# Designing an antibody against the Kelch-like protein 3 BTB domain

The target is the BTB domain of human Kelch-like protein 3.

Target sequence: CDVMIVAEDVEIEAHRVVLAACSPYFCAMFTGDMSESKAKKIEIKDVDGQTLSKLIDYIYTAEIEVTE

The binder is an antibody Fv, with VH and VL each numbered sequentially rather than by an antibody scheme.

Starting design: VH: QVQLVESGGGVVRPGRSLRLSCAASGFTFSTSNMNWVRQAPGKGLEWVAYIKDDSSEIYYRDSVKGRFTISRDDSKNTLYLQMNSLRTEDTAVYYCARNRTVYRPGGPPVQYIFVWGLGTTVTVSS VL: DIVMTQSPLSLSVTPGEPASISCRSSQSLLNSNGRNLLDWYLQKPGHSPQLLIYLGSRRYSGVPDRFSGSGSGTEYTLKISRVEAEDVGVYYCMQLYQYPLTFGQGTKLEIK

Predicted complex (target, then binder):
């Protein structure tokens, strides 16, 4: 894991490449020149932690399914 | 900013009951896993009880099982501890405490306690 | 129950000097995913506990970088590289590996 996504009630350890491959939001974040593109810890304020954890879990499941 | 404020402590005789409340503010209470932790005068910290955000998991230390009940009312942003059949060894400052969950895809979630309340004092004496 | 044993139970430190507190558990706190399920807290005189370190080594937001946590399995260490007057209080380790959650006895840190 090379990035930590932090929301109000959770921390989510993830891989930049997996998030970027399945999410335009994270792809823009990690490929831009903004401070988030280089940060090891990224705070998300607009989404509750339970919703975010389900989204990231879905991304990881969808990535596995696509590579088969 | 103070997120957790306990109330309901007091001085009672053994065998009596008290209900502690923990008023939550400044965060989404309904998605937070919560604990009660106590500290007897001059002593260390002692975990008492845990409740999951949806109340599907509840755990107690052995010495309070059957006497204490942890509960929550998400509409009031409040955590409760109902303490029945109180004993002198239950004398302590009682803290509510808020967990954060650490998630890694493919692994079990784990937790840590990151916010503590101000505490409320319970004294059980003859 | 997992027994948590801290040492020393008390220490007196000259300001600016390092301090080290150890915590030993009666069984491993390392889970199947390689995480050490141990927190460190500071309780300043007259105050509630506050989180310093979680998962054995992760510094909580706002905690000065002079605090560090290390160790794995059954042995954990909290280090303060240069003790300051505001660091006075009682330090606790706590395991979150299994219920019941259990604390060490506490280590009282004083300035001499």
């Amino acid at each position: 894991c090379d990035v930590m996504i932090v929301a109000e009630d959770v921390e989510i350890e993830a891989h930049r490449v997996v998030l970027a491959a399945c999410s335009p939001y994270f792809c823009a974040m990690f490929t831009g020149d903004m401070s988030e593109s280089k940060a090891k810890k990224i705070e998300i304020k607009d989404v509750d932690g339970q919703t975010l954890s389900k989204l990231i879990d879905y991304i990881y499941t969808a990535e596995i399914e696509v590579t088969e | 900013q103070v997120q957790l404020v306990e109330s309901g402590g007091g001085v009672v005789r053994p065998g009596r009951s008290l209900r502690l409340s923990c008023a939550a503010s400044g965060f989404t209470f309904s998605t937070s896993n919560m604990n009660w932790v106590r500290q007897a005068p001059g002593k260390g910290l002692e975990w008492v009880a845990y409740i999951k955000d949806d109340s599907s998991e509840i755990y107690y230390r052995d010495s309070v099982k059957g006497r204490f009940t942890i509960s929550r009312d998400d509409s009031k942003n409040t955590l409760y501890l109902q303490m029945n059949s109180l004993r002198t060894e239950d004398t302590a400052v009682y803290y509510c405490a808020r967990n954060r969950t650490v998630y890694r895809p493919g692994g079990p979630p784990v937790q840590y306690i990151f916010v503590w309340g101000l505490g409320t004092t319970v004294t059980v004496s003859s | 129950d997992i027994v948590m044993t801290q040492s020393p139970l008390s220490l007196s430190v000259t300001p600016g000097e390092p301090a080290s507190i150890s915590c030993r558990s009666s069984q491993s706190l390392l889970n199947s995913n390689g995480r050490n399920l141990l927190d460190w807290y500071l309780q300043k005189p007259g105050h509630s506990p506050q989180l310093l370190i979680y998962l054995g080594s992760r510094r909580y937001s706002g905690v000065p970088d002079r605090f560090s946590g290390s160790g794995s399995g059954t042995e954990y260490t909290l280090k303060i590289s240069r003790v300051e007057a505001e660091d006075v209080g009682v330090y606790y380790c706590m395991q979150l590996y299994q219920y019941p959650l259990t604390f060490g006895q506490g280590t009282k840190l004083e300035i001499k």

The target site spans strand residues M4, V6, V10 to E13 and K41, loop residues E8, D9 and D48, and helix residues Q50, S53, I56, D57 and Y60. Every structure and binding outcome here comes from computation, not experiment. Each candidate is made from the incumbent, the best design so far, and compared with it.

## 1. VH T101→R, VL L37→V and VL L101→G

Is this candidate predicted to bind better than the starting design, worse, or the same?

Result: Slightly better, and all three mutations carry forward. The start has no reliable docking position. Now VH R101, in CDR-H3, pairs its backbone with target D9 and E11 and forms a salt bridge with D9. Neither VL residue keeps a target contact, but the credit cannot be divided.

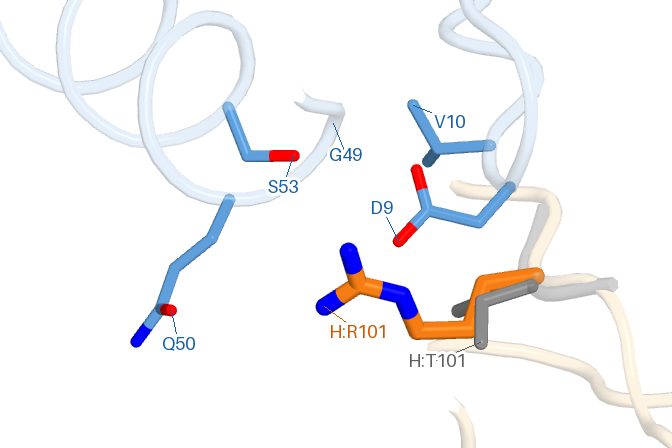
VH T101→R near target D9, V10 and Q50, with the old side chain gray, the new one orange and target residues blue. These views use one predicted model apiece and draw its polar contacts as dashes; the discussion ignores those that don't recur across predictions.

## 2. VH R101→I and VH Y103→I

Which is expected to bind more tightly, this candidate or the incumbent?

Result: The incumbent, slightly. Its VH Y103 lies against target V10, I12 and S53 and hydrogen-bonds to S53. Isoleucine side chains can supply neither that bond nor the salt bridge to target D9, which may be why the candidate cannot be placed reliably.

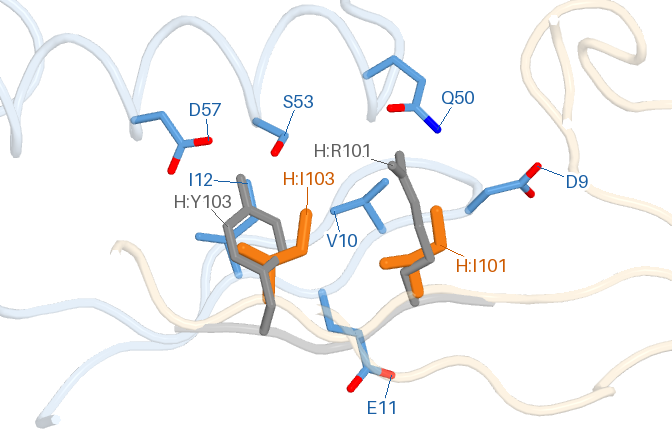
VH R101→I and Y103→I near target D9, V10, I12 and S53.

## 3. VH R101→I and VH F114→D

Is this pair predicted to be beneficial, detrimental or neutral?

Result: Detrimental. The docking is again uncertain. VH F114 only grazes target E8, but removing a positive charge and adding a negative one plausibly suits this acidic patch poorly. Neither mutation is tested alone.

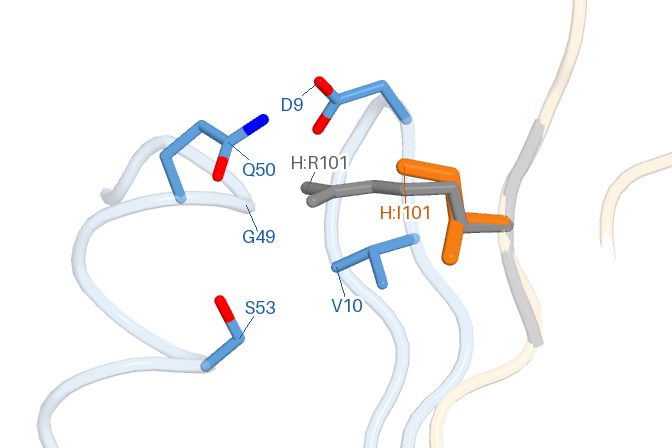
VH R101→I near target D9, V10 and Q50.

## 4. VH R104→H

Could this mutation cost the binder some grip?

Result: No, the modelled grip stays about the same, and the incumbent remains. Histidine gives up the salt bridge to target E13 but still rests against C1 and E13, suggesting that this CDR-H3 charge pair is dispensable.

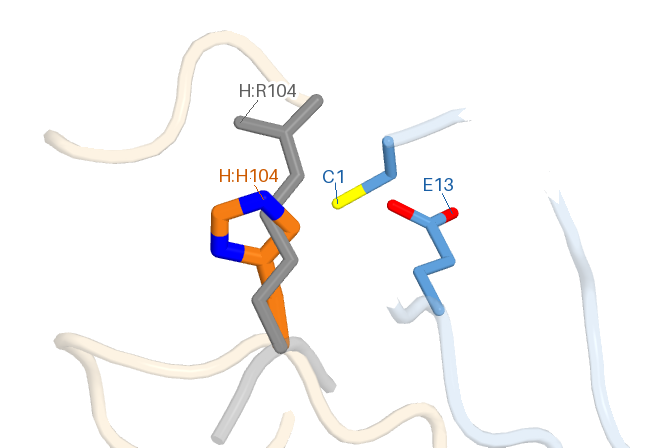
VH R104→H beside target C1 and E13.

## 5. VH T28→R

What affinity change is expected from this CDR-H1 mutation?

Result: None to speak of, so it is not kept. Threonine hydrogen-bonds to target E8, whereas the longer arginine forms a salt bridge with target D48. One polar contact appears to substitute for the other.

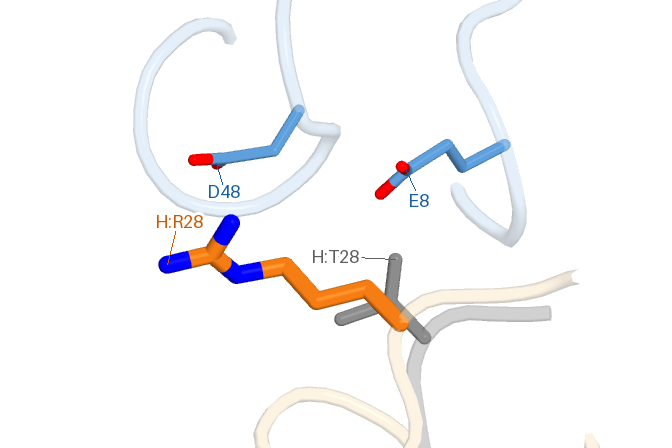
VH T28→R near target E8 and D48.

## 6. VH R101→S, VH G107→E and VL G101→P

How does this candidate stack up against the incumbent on predicted binding?

Result: Roughly level, so the incumbent stays. VH S101 loses the salt bridge to target D9 but retains the backbone pairing. VH R98 now bridges to that aspartate, perhaps compensating. The other mutated positions have no lasting target contact before or after.

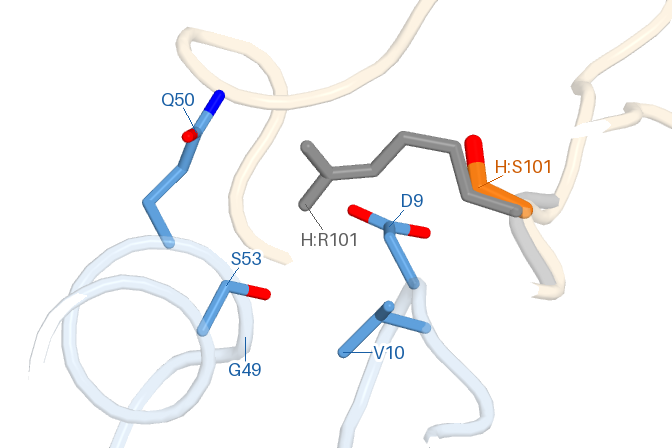
VH R101→S near target D9, V10 and Q50.

## 7. VH Y103→M

Is predicted binding better, worse or the same with methionine?

Result: About the same, and tyrosine stays. Methionine keeps the contact with target V10 and the backbone bonds to E11 and E13. It loses tyrosine's hydrogen bonds to target S53, which therefore seem to add little.

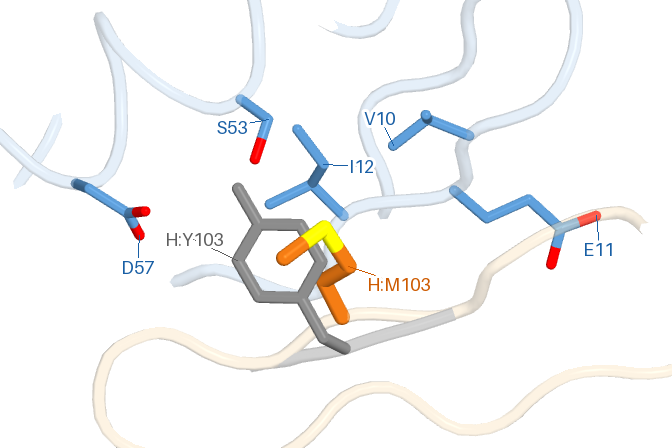
VH Y103→M near target V10, I12 and S53.

## 8. VH R101→T, VL R35→Y and VL V37→L

Which is modelled as the tighter binder, candidate or incumbent?

Result: Neither; they look equivalent, and the incumbent holds. VH T101 keeps the backbone pairing while VH R98 takes over the salt bridge to target D9. VL Y35 replaces a salt bridge to target E13 with a hydrogen bond and packing, and VL L37 stays off the interface. Two mutations restore starting residues, so neither VH R101 nor VL V37 looks essential here.

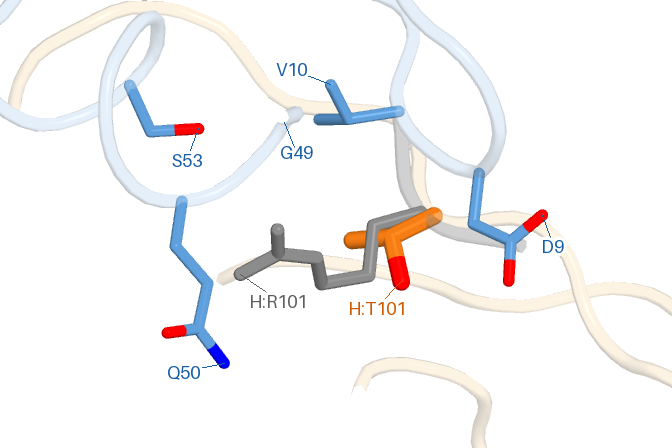
VH R101→T near target D9, V10 and Q50.

## 9. VH Y103→R

Which label fits the prediction for this mutation: beneficial, detrimental or neutral?

Result: Beneficial, making this the new incumbent. Arginine retains the contact with target V10 and the backbone bonds to E11 and E13. It gives up tyrosine's contacts with target I12 and S53 but forms a salt bridge with D57 on the helix. As this is the only mutation, that charge pair is the likely source of the gain.

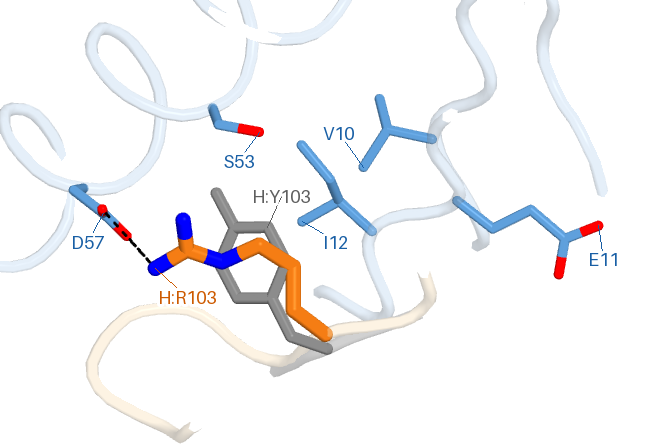
VH Y103→R near target V10, S53 and D57.

## 10. VH R104→K and VL R35→Y

Could this pair loosen the binder's hold?

Result: No, the predicted hold is much as before, and the incumbent stays. Both arginines form salt bridges with target E13. Lysine only brushes it, while tyrosine packs against it and donates a hydrogen bond. New hydrogen bonds elsewhere, including VH R103 to target S53, may offset the lost bridges.

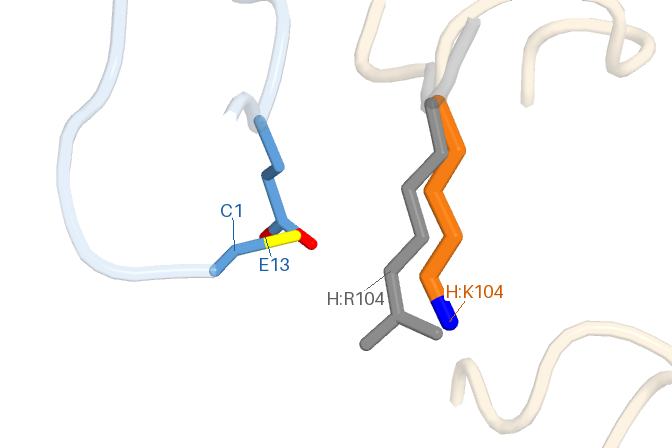
VH R104→K beside target C1 and E13.

## 11. VL R35→Y and VL Q98→E

What is the expected affinity change for this candidate?

Result: A slight decrease, so it is dropped. VL Y35 again trades the target E13 salt bridge for a hydrogen bond and packing. VL position 98 makes no stable contact as either residue. Elsewhere, VH R100 loses its packing and salt bridge with target E11, a possible cause that cannot be assigned to either mutation.

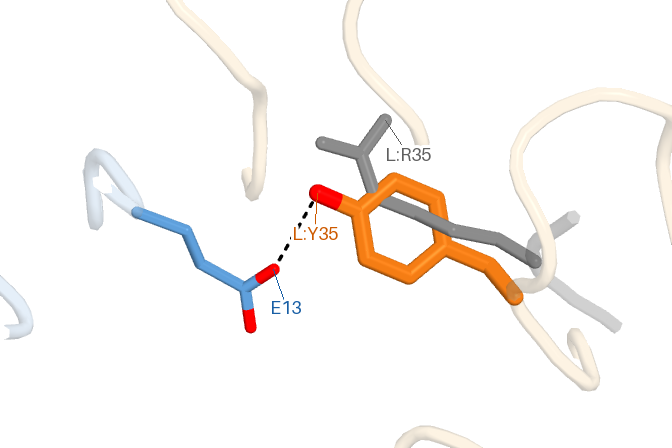
VL R35→Y beside target E13.

## 12. VH S32→T and VH R103→Y

Where does this candidate stand against the incumbent on computed binding?

Result: Behind it. VH T32 gains a hydrogen bond to target D9, but tyrosine offers target D57 a hydrogen bond in place of a salt bridge. VH R101 and R104 also lose their bridges. Despite the second mutation, this agrees with candidate 9 in favoring arginine.

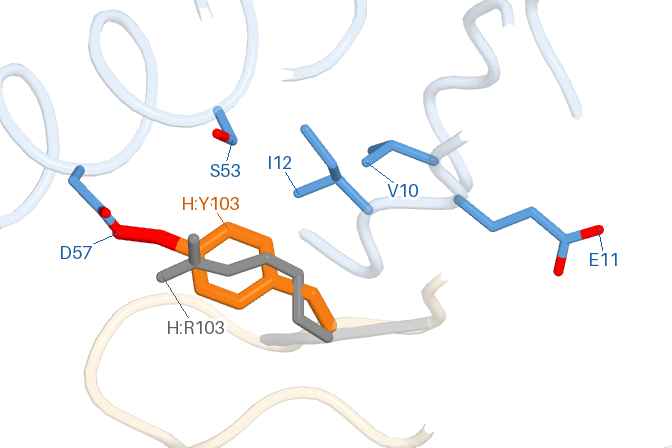
VH R103→Y near target I12, S53 and D57.

## 13. VH R103→K and VL Y54→R

Does this pair make predicted binding better, worse or the same?

Result: Worse. Lysine still bridges to target D57 but no longer lies against V10. In the VL framework, R54 swaps tyrosine's hydrogen bond and packing with target E11 for a salt bridge, and VH R100 loses its packing there too. Charge pairing alone seems insufficient, though either mutation could be responsible.

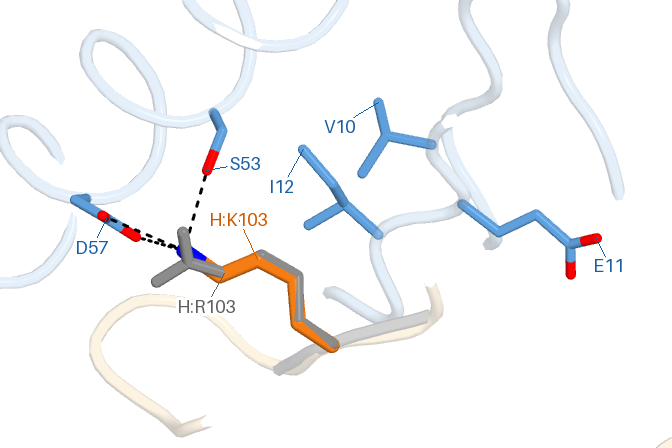
VH R103→K near target V10, S53 and D57.

## 14. VH R104→K

Which is expected to bind more tightly, the lysine candidate or the incumbent?

Result: Neither, so arginine stays. Lysine loses the contact with target C1 and the salt bridge to E13, which it now only skims. As with histidine, losing that bridge appears to cost little.

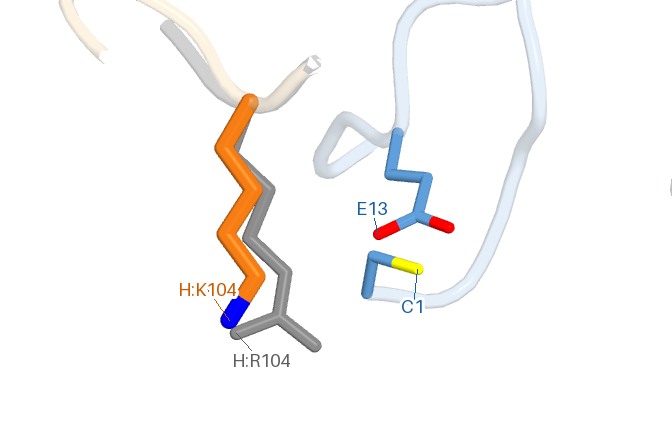
VH R104→K near target C1 and E13.

## 15. VH F114→E and VL Y54→S

Is the computed effect of this pair beneficial, detrimental or neutral?

Result: Beneficial, and both mutations carry forward. VH position 114 shifts from a glancing contact with target E8 to one with D9, and VL S54 gives up tyrosine's contacts with target E11. Elsewhere, VH T28, R98 and R103 gain contacts with target D48, D9 and S53 respectively, while VH R103 leaves target V10. The mutated residues' own contacts do not explain the gain; the interface may settle differently.

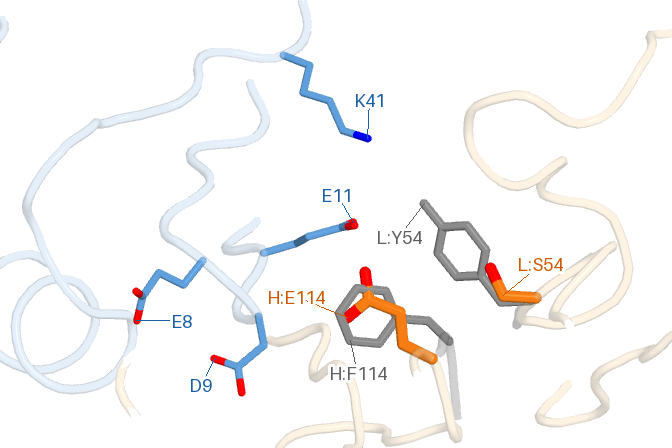
VH F114→E and VL Y54→S near target E8, D9, E11 and K41.

## The final design

Candidate 15 is the best overall and is predicted to bind far better than the start, with moderate confidence in its modelled interface. It carries VH T101→R, Y103→R and F114→E, plus VL L37→V, Y54→S and L101→G.

Final sequences: VH: QVQLVESGGGVVRPGRSLRLSCAASGFTFSTSNMNWVRQAPGKGLEWVAYIKDDSSEIYYRDSVKGRFTISRDDSKNTLYLQMNSLRTEDTAVYYCARNRRVRRPGGPPVQYIEVWGLGTTVTVSS VL: DIVMTQSPLSLSVTPGEPASISCRSSQSLLNSNGRNVLDWYLQKPGHSPQLLISLGSRRYSGVPDRFSGSGSGTEYTLKISRVEAEDVGVYYCMQLYQYPGTFGQGTKLEIK

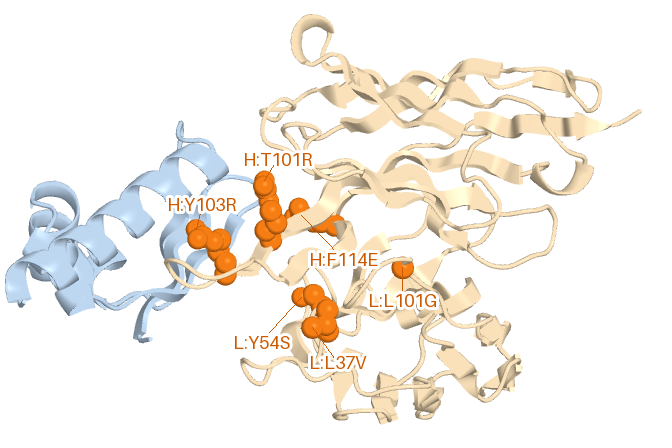
The final complex, with the target pale blue, the binder pale orange and side chains that differ from the start as orange spheres.

## What does this target want from a binder?

The predictions favor a CDR-H3 that pairs with the target backbone at D9, E11 and E13 through VH positions 101 and 103, with positive side chains around this acidic stretch. The clearest preference is for arginine at VH 103, reaching target D57. VH R100 and VL R58 bridge to target E11, while VH P105 supplies nonpolar contact with target I12, I56 and Y60.

Not every salt bridge appears necessary. VH 101 accepts arginine, serine or threonine in the combinations tried, VH 104 accepts histidine or lysine, and VH 28 fares equally with threonine or arginine. VH E114 and VL S54 are favored as a pair.

The predictions argue against returning VH 103 to tyrosine. They also disfavor isoleucine at VH 101 in both combinations tried, VH K103 with VL R54 and, slightly, VL Y35 with VL E98.